Minibinder design against an alphaproteobacterial PDZ domain-containing protein

The target was a PDZ domain-containing protein from Alphaproteobacteria, possibly a single domain of it.

Target sequence: MAAVGGGILLLHTGPPKTPPAPPRDRLGILSAPPEASARAGGVLISKVRRGGPASSAGLMTGDVVVEFAGERTQRREDLLRVIAATPPGSFVPISYRRRDETLLTVMRLP

Starting binder sequence: QAYTLKTAAKLVTLRALAITLSTTGDPKKIEKKAEKKFKNAVKIMSKQSGESEKEIEKLFKEARKLFKKIIKRLAQ

In silico complex, binder last:
């Protein structure tokens, strides 16, 4: 299923012919379900892949990403949209909350 | 759209400034927290880019001057 640049031309419930594998998570994180992220006020990280870009940037489980590349991220979709618009190799500034403190880091996007 | 090290440093600086200006309390503690944010960003950017911390520090030189002026005015 290609959401960018083209809609789904097939039946809405049918499997796509050869869907691209979902990105493995270009950042190396899993986000919490929408309700938990909404309560946290941003994208709540539920898991950080060892050795991935988020881990290298110092992000941890329980962190709440509130800005990515200067854009507010209240939902996972906000984050995914900004990632899709950001060229590989970019050094992306990130604001996140941890234990009621706002922290800043930079992540190199593959 | 492409975020170079220089652009990232500018954005980190702007966010650190916004946080500092919205913070009340002891000016020494506020300055210490701001310095910690810059040092952490330098360390991470150096590791991710392969550039030395000295080279990355140069990208924050004007930002650190600005923060010192702001903190001094808040203390006076």
């Amino acid at each position: 299923m290609a959401a960018v640049g083209g809609g789904i031309l097939l039946l809405h419930t049918g499997p796509p012919k050869t869907p691209p594998a979902p990105p493995r998570d270009r950042l190396g994180i899993l986000s919490a379900p929408p309700e938990a992220s909404a309560r946290a006020g941003g994208v709540l990280i539920s898991k950080v892949r060892r050795g991935g870009p988020a881990s290298s940037a110092g992000l941890m489980t329980g962190d709440v990403v509130v800005e990515f590349a200067g854009e507010r991220t209240q939902r996972r979709e906000d984050l995914l949209r900004v990632i899709a618009a950001t060229p590989p190799g970019s050094f992306v500034p990130i604001s996140y909350r941890r234990r009621d403190e706002t922290l800043l880091t930079v992540m190199r996007l593959p | 759209q492409a975020y170079t090290l220089k652009t990232a440093a500018k954005l980190v600086t702007l966010r650190a400034l916004a946080i500092t200006l919205s913070t009340t309390g002891d000016p020494k503690k506020i300055e210490k927290k701001a310095e910690k944010k810059f040092k952490n960003a330098v360390k991470i950017m150096s590791k991710q880019s392969g550039e030395s911390e000295k080279e990355i520090e140069k990208l924050f030189k004007e930002a650190r001057k600005l923060f010192k002026k702001i903190i001094k005015r808040l203390a006076q």

All structures and binding changes described here were predicted by computer, not measured in the lab.

1. A8S/S49D: a far worse binder, by prediction. Binder A8 in helix 1 had rested against the target's F91 and V106, and S49 in helix 2 against F91. The candidate could not be docked reliably, so the starting binder remained the working design. A hydroxyl and a negative charge may have been poorly suited to this nonpolar strand surface.

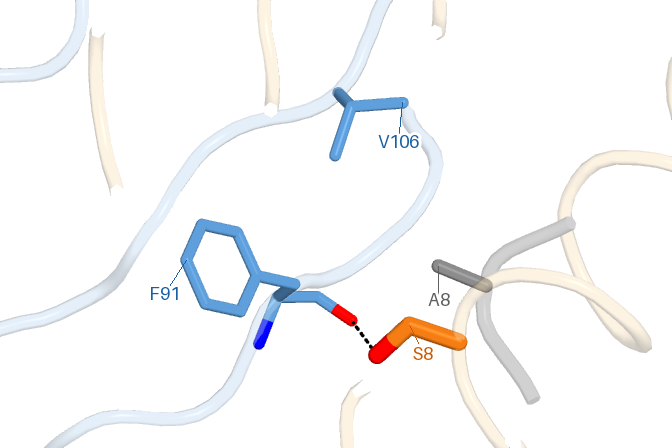
A8S near the target's F91 and V106, with the old side chain gray, the new one orange and target residues blue. Dashes in these pictures mark polar contacts in a single prediction; the text counts only contacts that most of the models share.

2. A first look at Y3L/I19Q suggested little change in predicted binding. In the binder's N-terminal loop, leucine lost the tyrosine's hydrogen bond to target A69, but kept the backbone bonds to S90 and F91 and touched V92. In helix 1, Q19 gave up target L104 and hydrogen-bonded to S95. Gains and losses may have balanced, and neither change was kept.

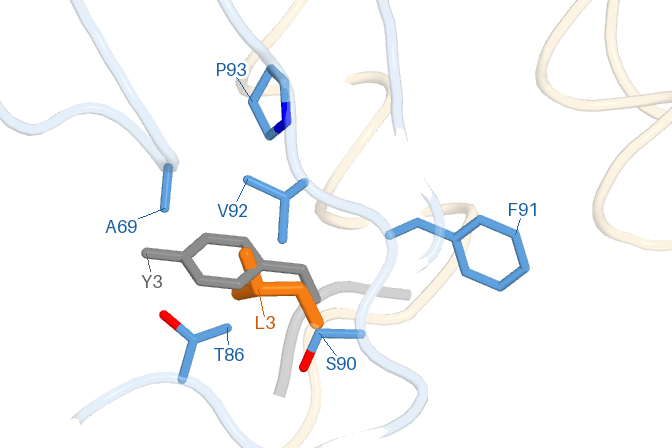
Y3L with target residues including A69, S90, F91 and V92.

3. When Q1V/Q48F was applied, predicted binding fell sharply. Binder Q1 had only grazed target P87, whereas Q48 in helix 2 had hydrogen-bonded to the backbone of target V106 and R108. Phenylalanine's side chain cannot make such bonds, which may explain why no dependable complex emerged. The pair was dropped.

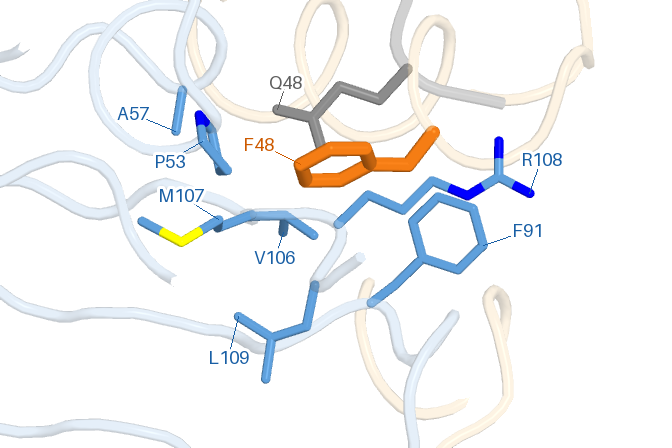
Q48F laid onto the earlier pose, near the target's V106, M107 and R108.

4. Binding was examined for Y3S/S49V, and the computed result was a large loss relative to the working design. Binder V49 still touched target F91, but S3 had no lasting contact, losing even the backbone bonds. Since leucine had preserved those bonds, position 3 probably needed hydrophobic bulk to hold the loop against the target. Neither change was retained.

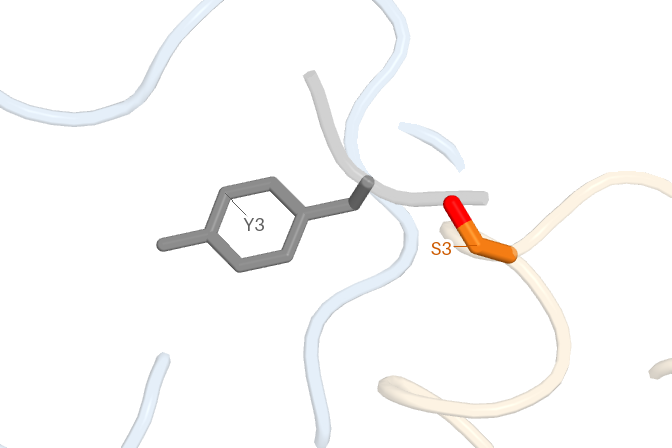
Y3S with the old binder laid onto the new pose and no target residue close enough to draw.

5. For I44L/Q48R, predicted affinity was sharply down. Binder I44 in helix 2 had lain against A57 in a target helix, and the candidate had no trustworthy pose. Arginine at 48 lacked glutamine's hydrogen-bond acceptor and may have been repelled by target R108, though leucine's different branching could also have mattered. Both were discarded.

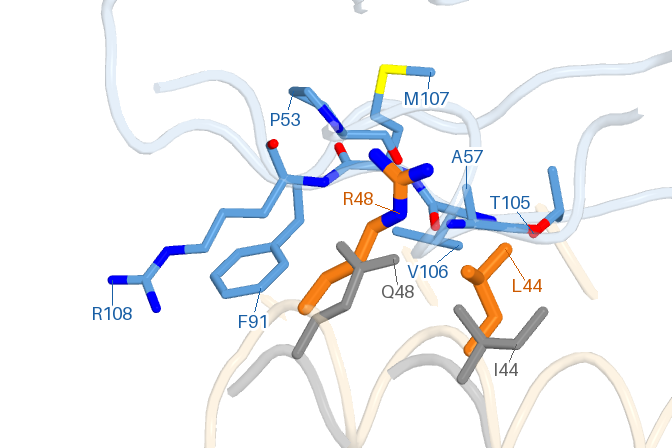
I44L/Q48R laid onto the earlier pose, near the target's A57, V106 and R108.

6. The change was T4S/R15N, and the modelled verdict was destabilizing for binding. Binder R15 in helix 1 had formed a salt bridge with target E67. The shorter, neutral asparagine still touched target L104 and hydrogen-bonded to S95, but the ion pair was gone. That seemed a likelier cause than the loss of binder T4's faint contact with target F91. The working design stood.

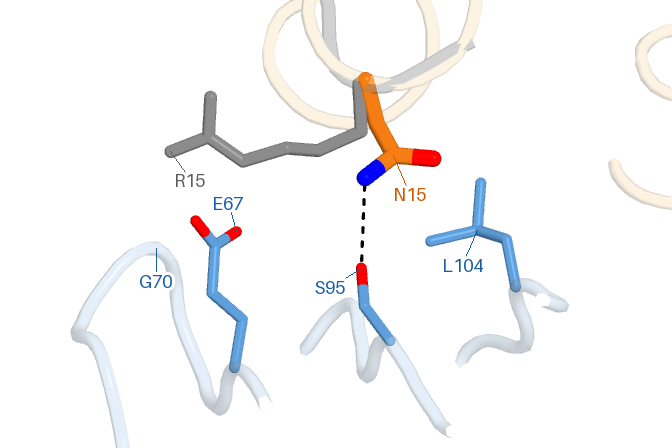
R15N with the target's E67, S95 and L104.

7. I19R/Q48E: a much weaker predicted binder. Arginine put a charge where binder I19 had covered target T102 and L104. Glutamate kept roughly the shape of Q48 but could not donate a hydrogen bond to a backbone carbonyl. Either could have accounted for the lack of a reliable pose, and both were set aside.

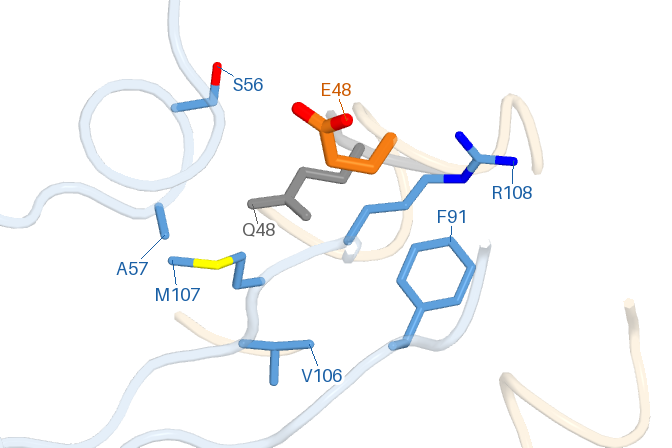
Q48E near the target's V106, M107 and R108.

8. On a quick pass, L5K/A8L seemed to hurt predicted binding badly. Binder L5 and A8 had both met target F91 from the start of helix 1, and the candidate's placement was uncertain. Lysine brought a charge to the aromatic ring, while leucine may have been too large for the space alanine filled. Neither was carried forward.

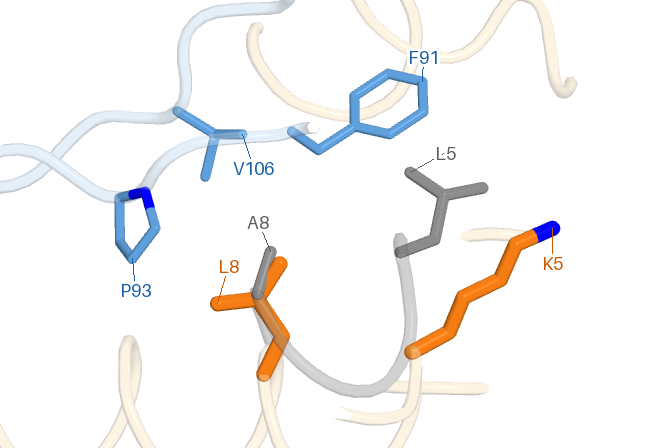
L5K/A8L laid onto the earlier pose, with the target's F91, P93 and V106.

9. With Q1Y/T4V applied, computed binding went down steeply, and no credible complex was found. Both residues lay in the binder's N-terminal loop, where Q1 had only brushed target P87 and T4 target F91. Such marginal contacts did not explain the loss. The pair was rejected.

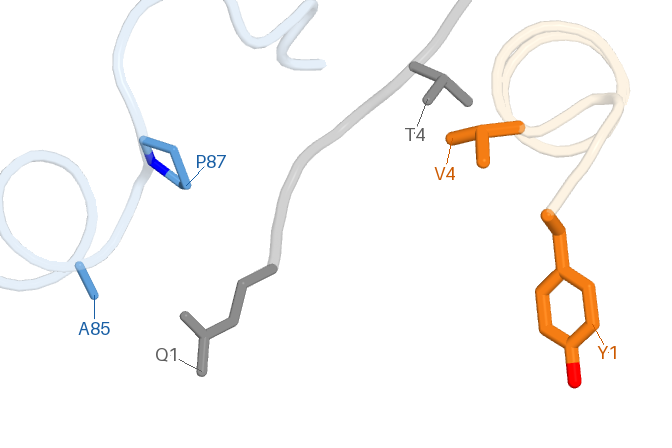
Q1Y/T4V laid onto the earlier pose, near the target's A85 and P87.

10. The A8G/V12T candidate was examined, and the result was a large predicted loss against the working design. Glycine removed the methyl group facing target F91 and V106 and may have loosened helix 1. Threonine added a hydroxyl where binder V12 had skimmed the nonpolar target residues P93, L104 and V106. The pose was unreliable, and both changes were dropped.

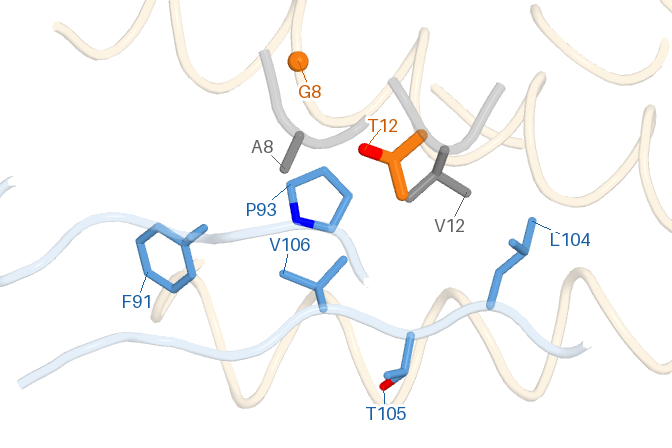
A8G/V12T laid onto the earlier pose, with the target's F91, P93, L104 and V106.

11. For T23E/N40H, predicted affinity was up. Binder position 23 in helix 1 made no persistent target contact before or after. In helix 2, N40 had grazed target L104, and the larger histidine lightly reached Y96 and T105 as well. The ring may have filled the edge of the interface better, but these weak contacts did not settle the cause. This became the working design.

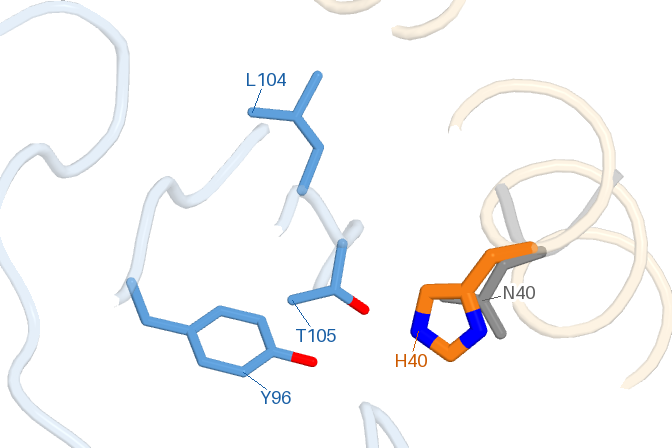
N40H with the target's Y96, L104 and T105.

12. The change was I44V/A63S, and the computed verdict was stabilizing for binding. Binder V44 rested against target V106, where isoleucine had touched A57. Position 63 in helix 3 had no stable target contact in either form. The smaller, still β-branched valine may have let helix 2 sit more comfortably, although its effect was not isolated. Both changes were kept.

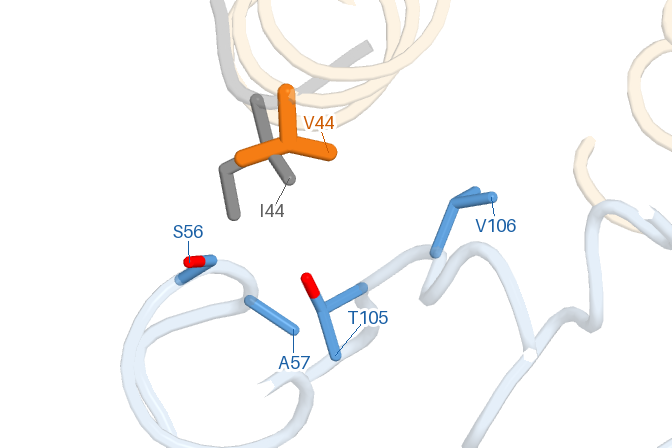
I44V with the target's S56, A57, T105 and V106.

13. L11F/K37I: a better binder, by prediction. In helix 1, F11 kept leucine's contact with target P93 and extended to G70, residues that suit a flat aromatic ring. In helix 2, I37 lay against target L104, where lysine had only brushed T102 in the working design. Binder K33 also gained a salt bridge with target E101, while V44 left V106. Added nonpolar contact probably helped, and both changes joined the working design.

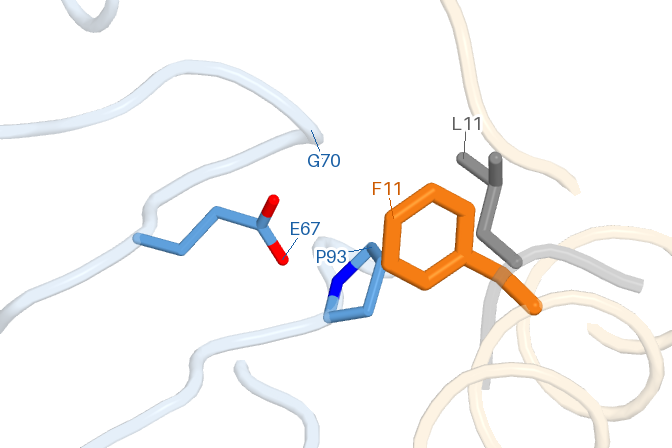
L11F with the target's E67, G70 and P93.

14. A first look at R15S/V44L pointed to much weaker predicted binding. Binder S15 hydrogen-bonded to target E67 but lost the salt bridge and the L104 contact. L44 touched target T105 in place of A57, and the binder's K36 salt bridge to E101 and H40 bond to A57 disappeared. As in candidate 6, a neutral hydrogen bond seemed a poor substitute for arginine, though leucine may also have displaced helix 2. Neither was kept.

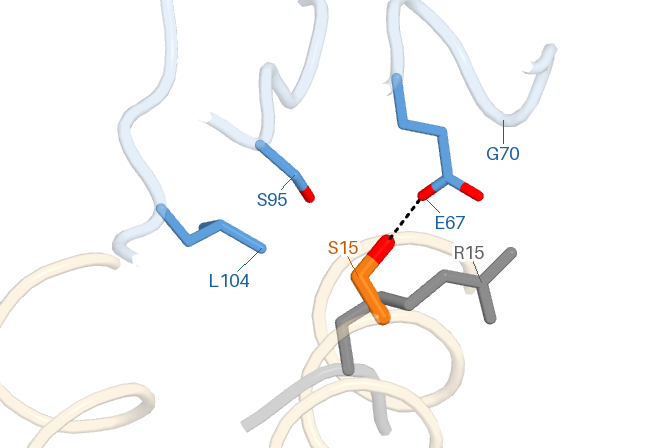
R15S with the target's E67, S95 and L104.

15. When F11W/K33Y was applied, predicted binding went down. Binder W11 still met target P93 but no longer G70, so the larger ring added no partner. Y33 in helix 2 kept a hydrogen bond to the backbone of target T102 but lost lysine's salt bridge with E101. Either loss could have been responsible, and the working design was unchanged.

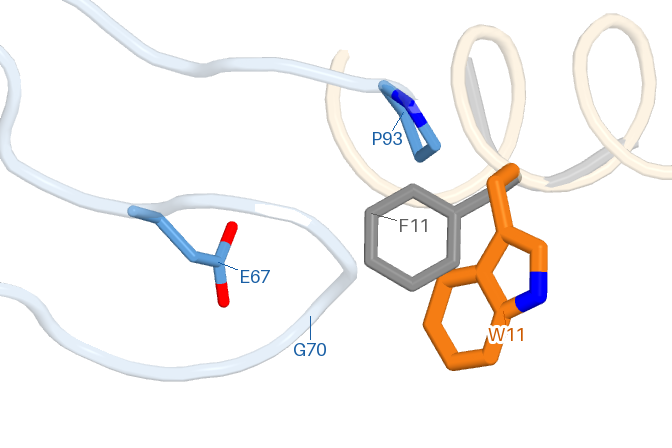
F11W with the target's E67, G70 and P93.

16. Binding was examined for Q48R/S49K, and the modelled result was a large loss relative to the working design. The binder took a different pose, with neither new residue holding a target contact. Gone were Q48's bonds to the backbone of target V106 and R108, and S49's contact with F91. Long, positive side chains probably fitted poorly beside F91 and R108. Both were discarded.

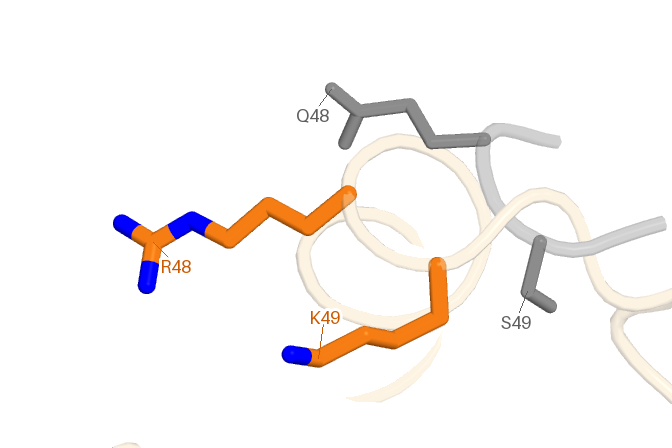
Q48R/S49K with the old binder laid onto the new pose and no target residue close enough to draw.

The best design was candidate 13, carrying L11F/T23E/K37I/N40H/I44V/A63S. It was predicted to bind far better than the starting binder, with a confidently modelled interface.

Final binder sequence: QAYTLKTAAKFVTLRALAITLSETGDPKKIEKKAEKIFKHAVKVMSKQSGESEKEIEKLFKESRKLFKKIIKRLAQ

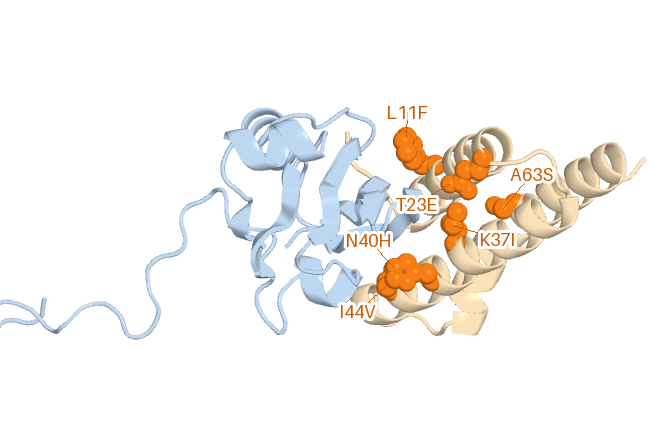
The final complex, with the target pale blue, the binder pale orange and side chains that differ from the start as orange spheres.

The predictions favored a binder that covered the target's nonpolar strand surface at F91, P93, L104 and V106, with polar anchors around it. On the binder, this meant a bulky hydrophobic residue at 3, leucine at 5, alanine at 8, phenylalanine at 11, isoleucine at 37 and a compact valine at 44. The favored anchors were R15 facing target E67, K33 and K36 facing E101, H40 bonding to A57 and T105, and Q48 bonding to the backbone of V106 and R108.

Every candidate that replaced binder A8 or Q48 was predicted to bind far worse. The predictions also disfavored serine at 3, charges at 5 or 49, short neutral residues at 15, leucine at 44, and the F11W/K33Y and Q1Y/T4V pairs. All changes came in pairs, so each single-position preference remained an inference.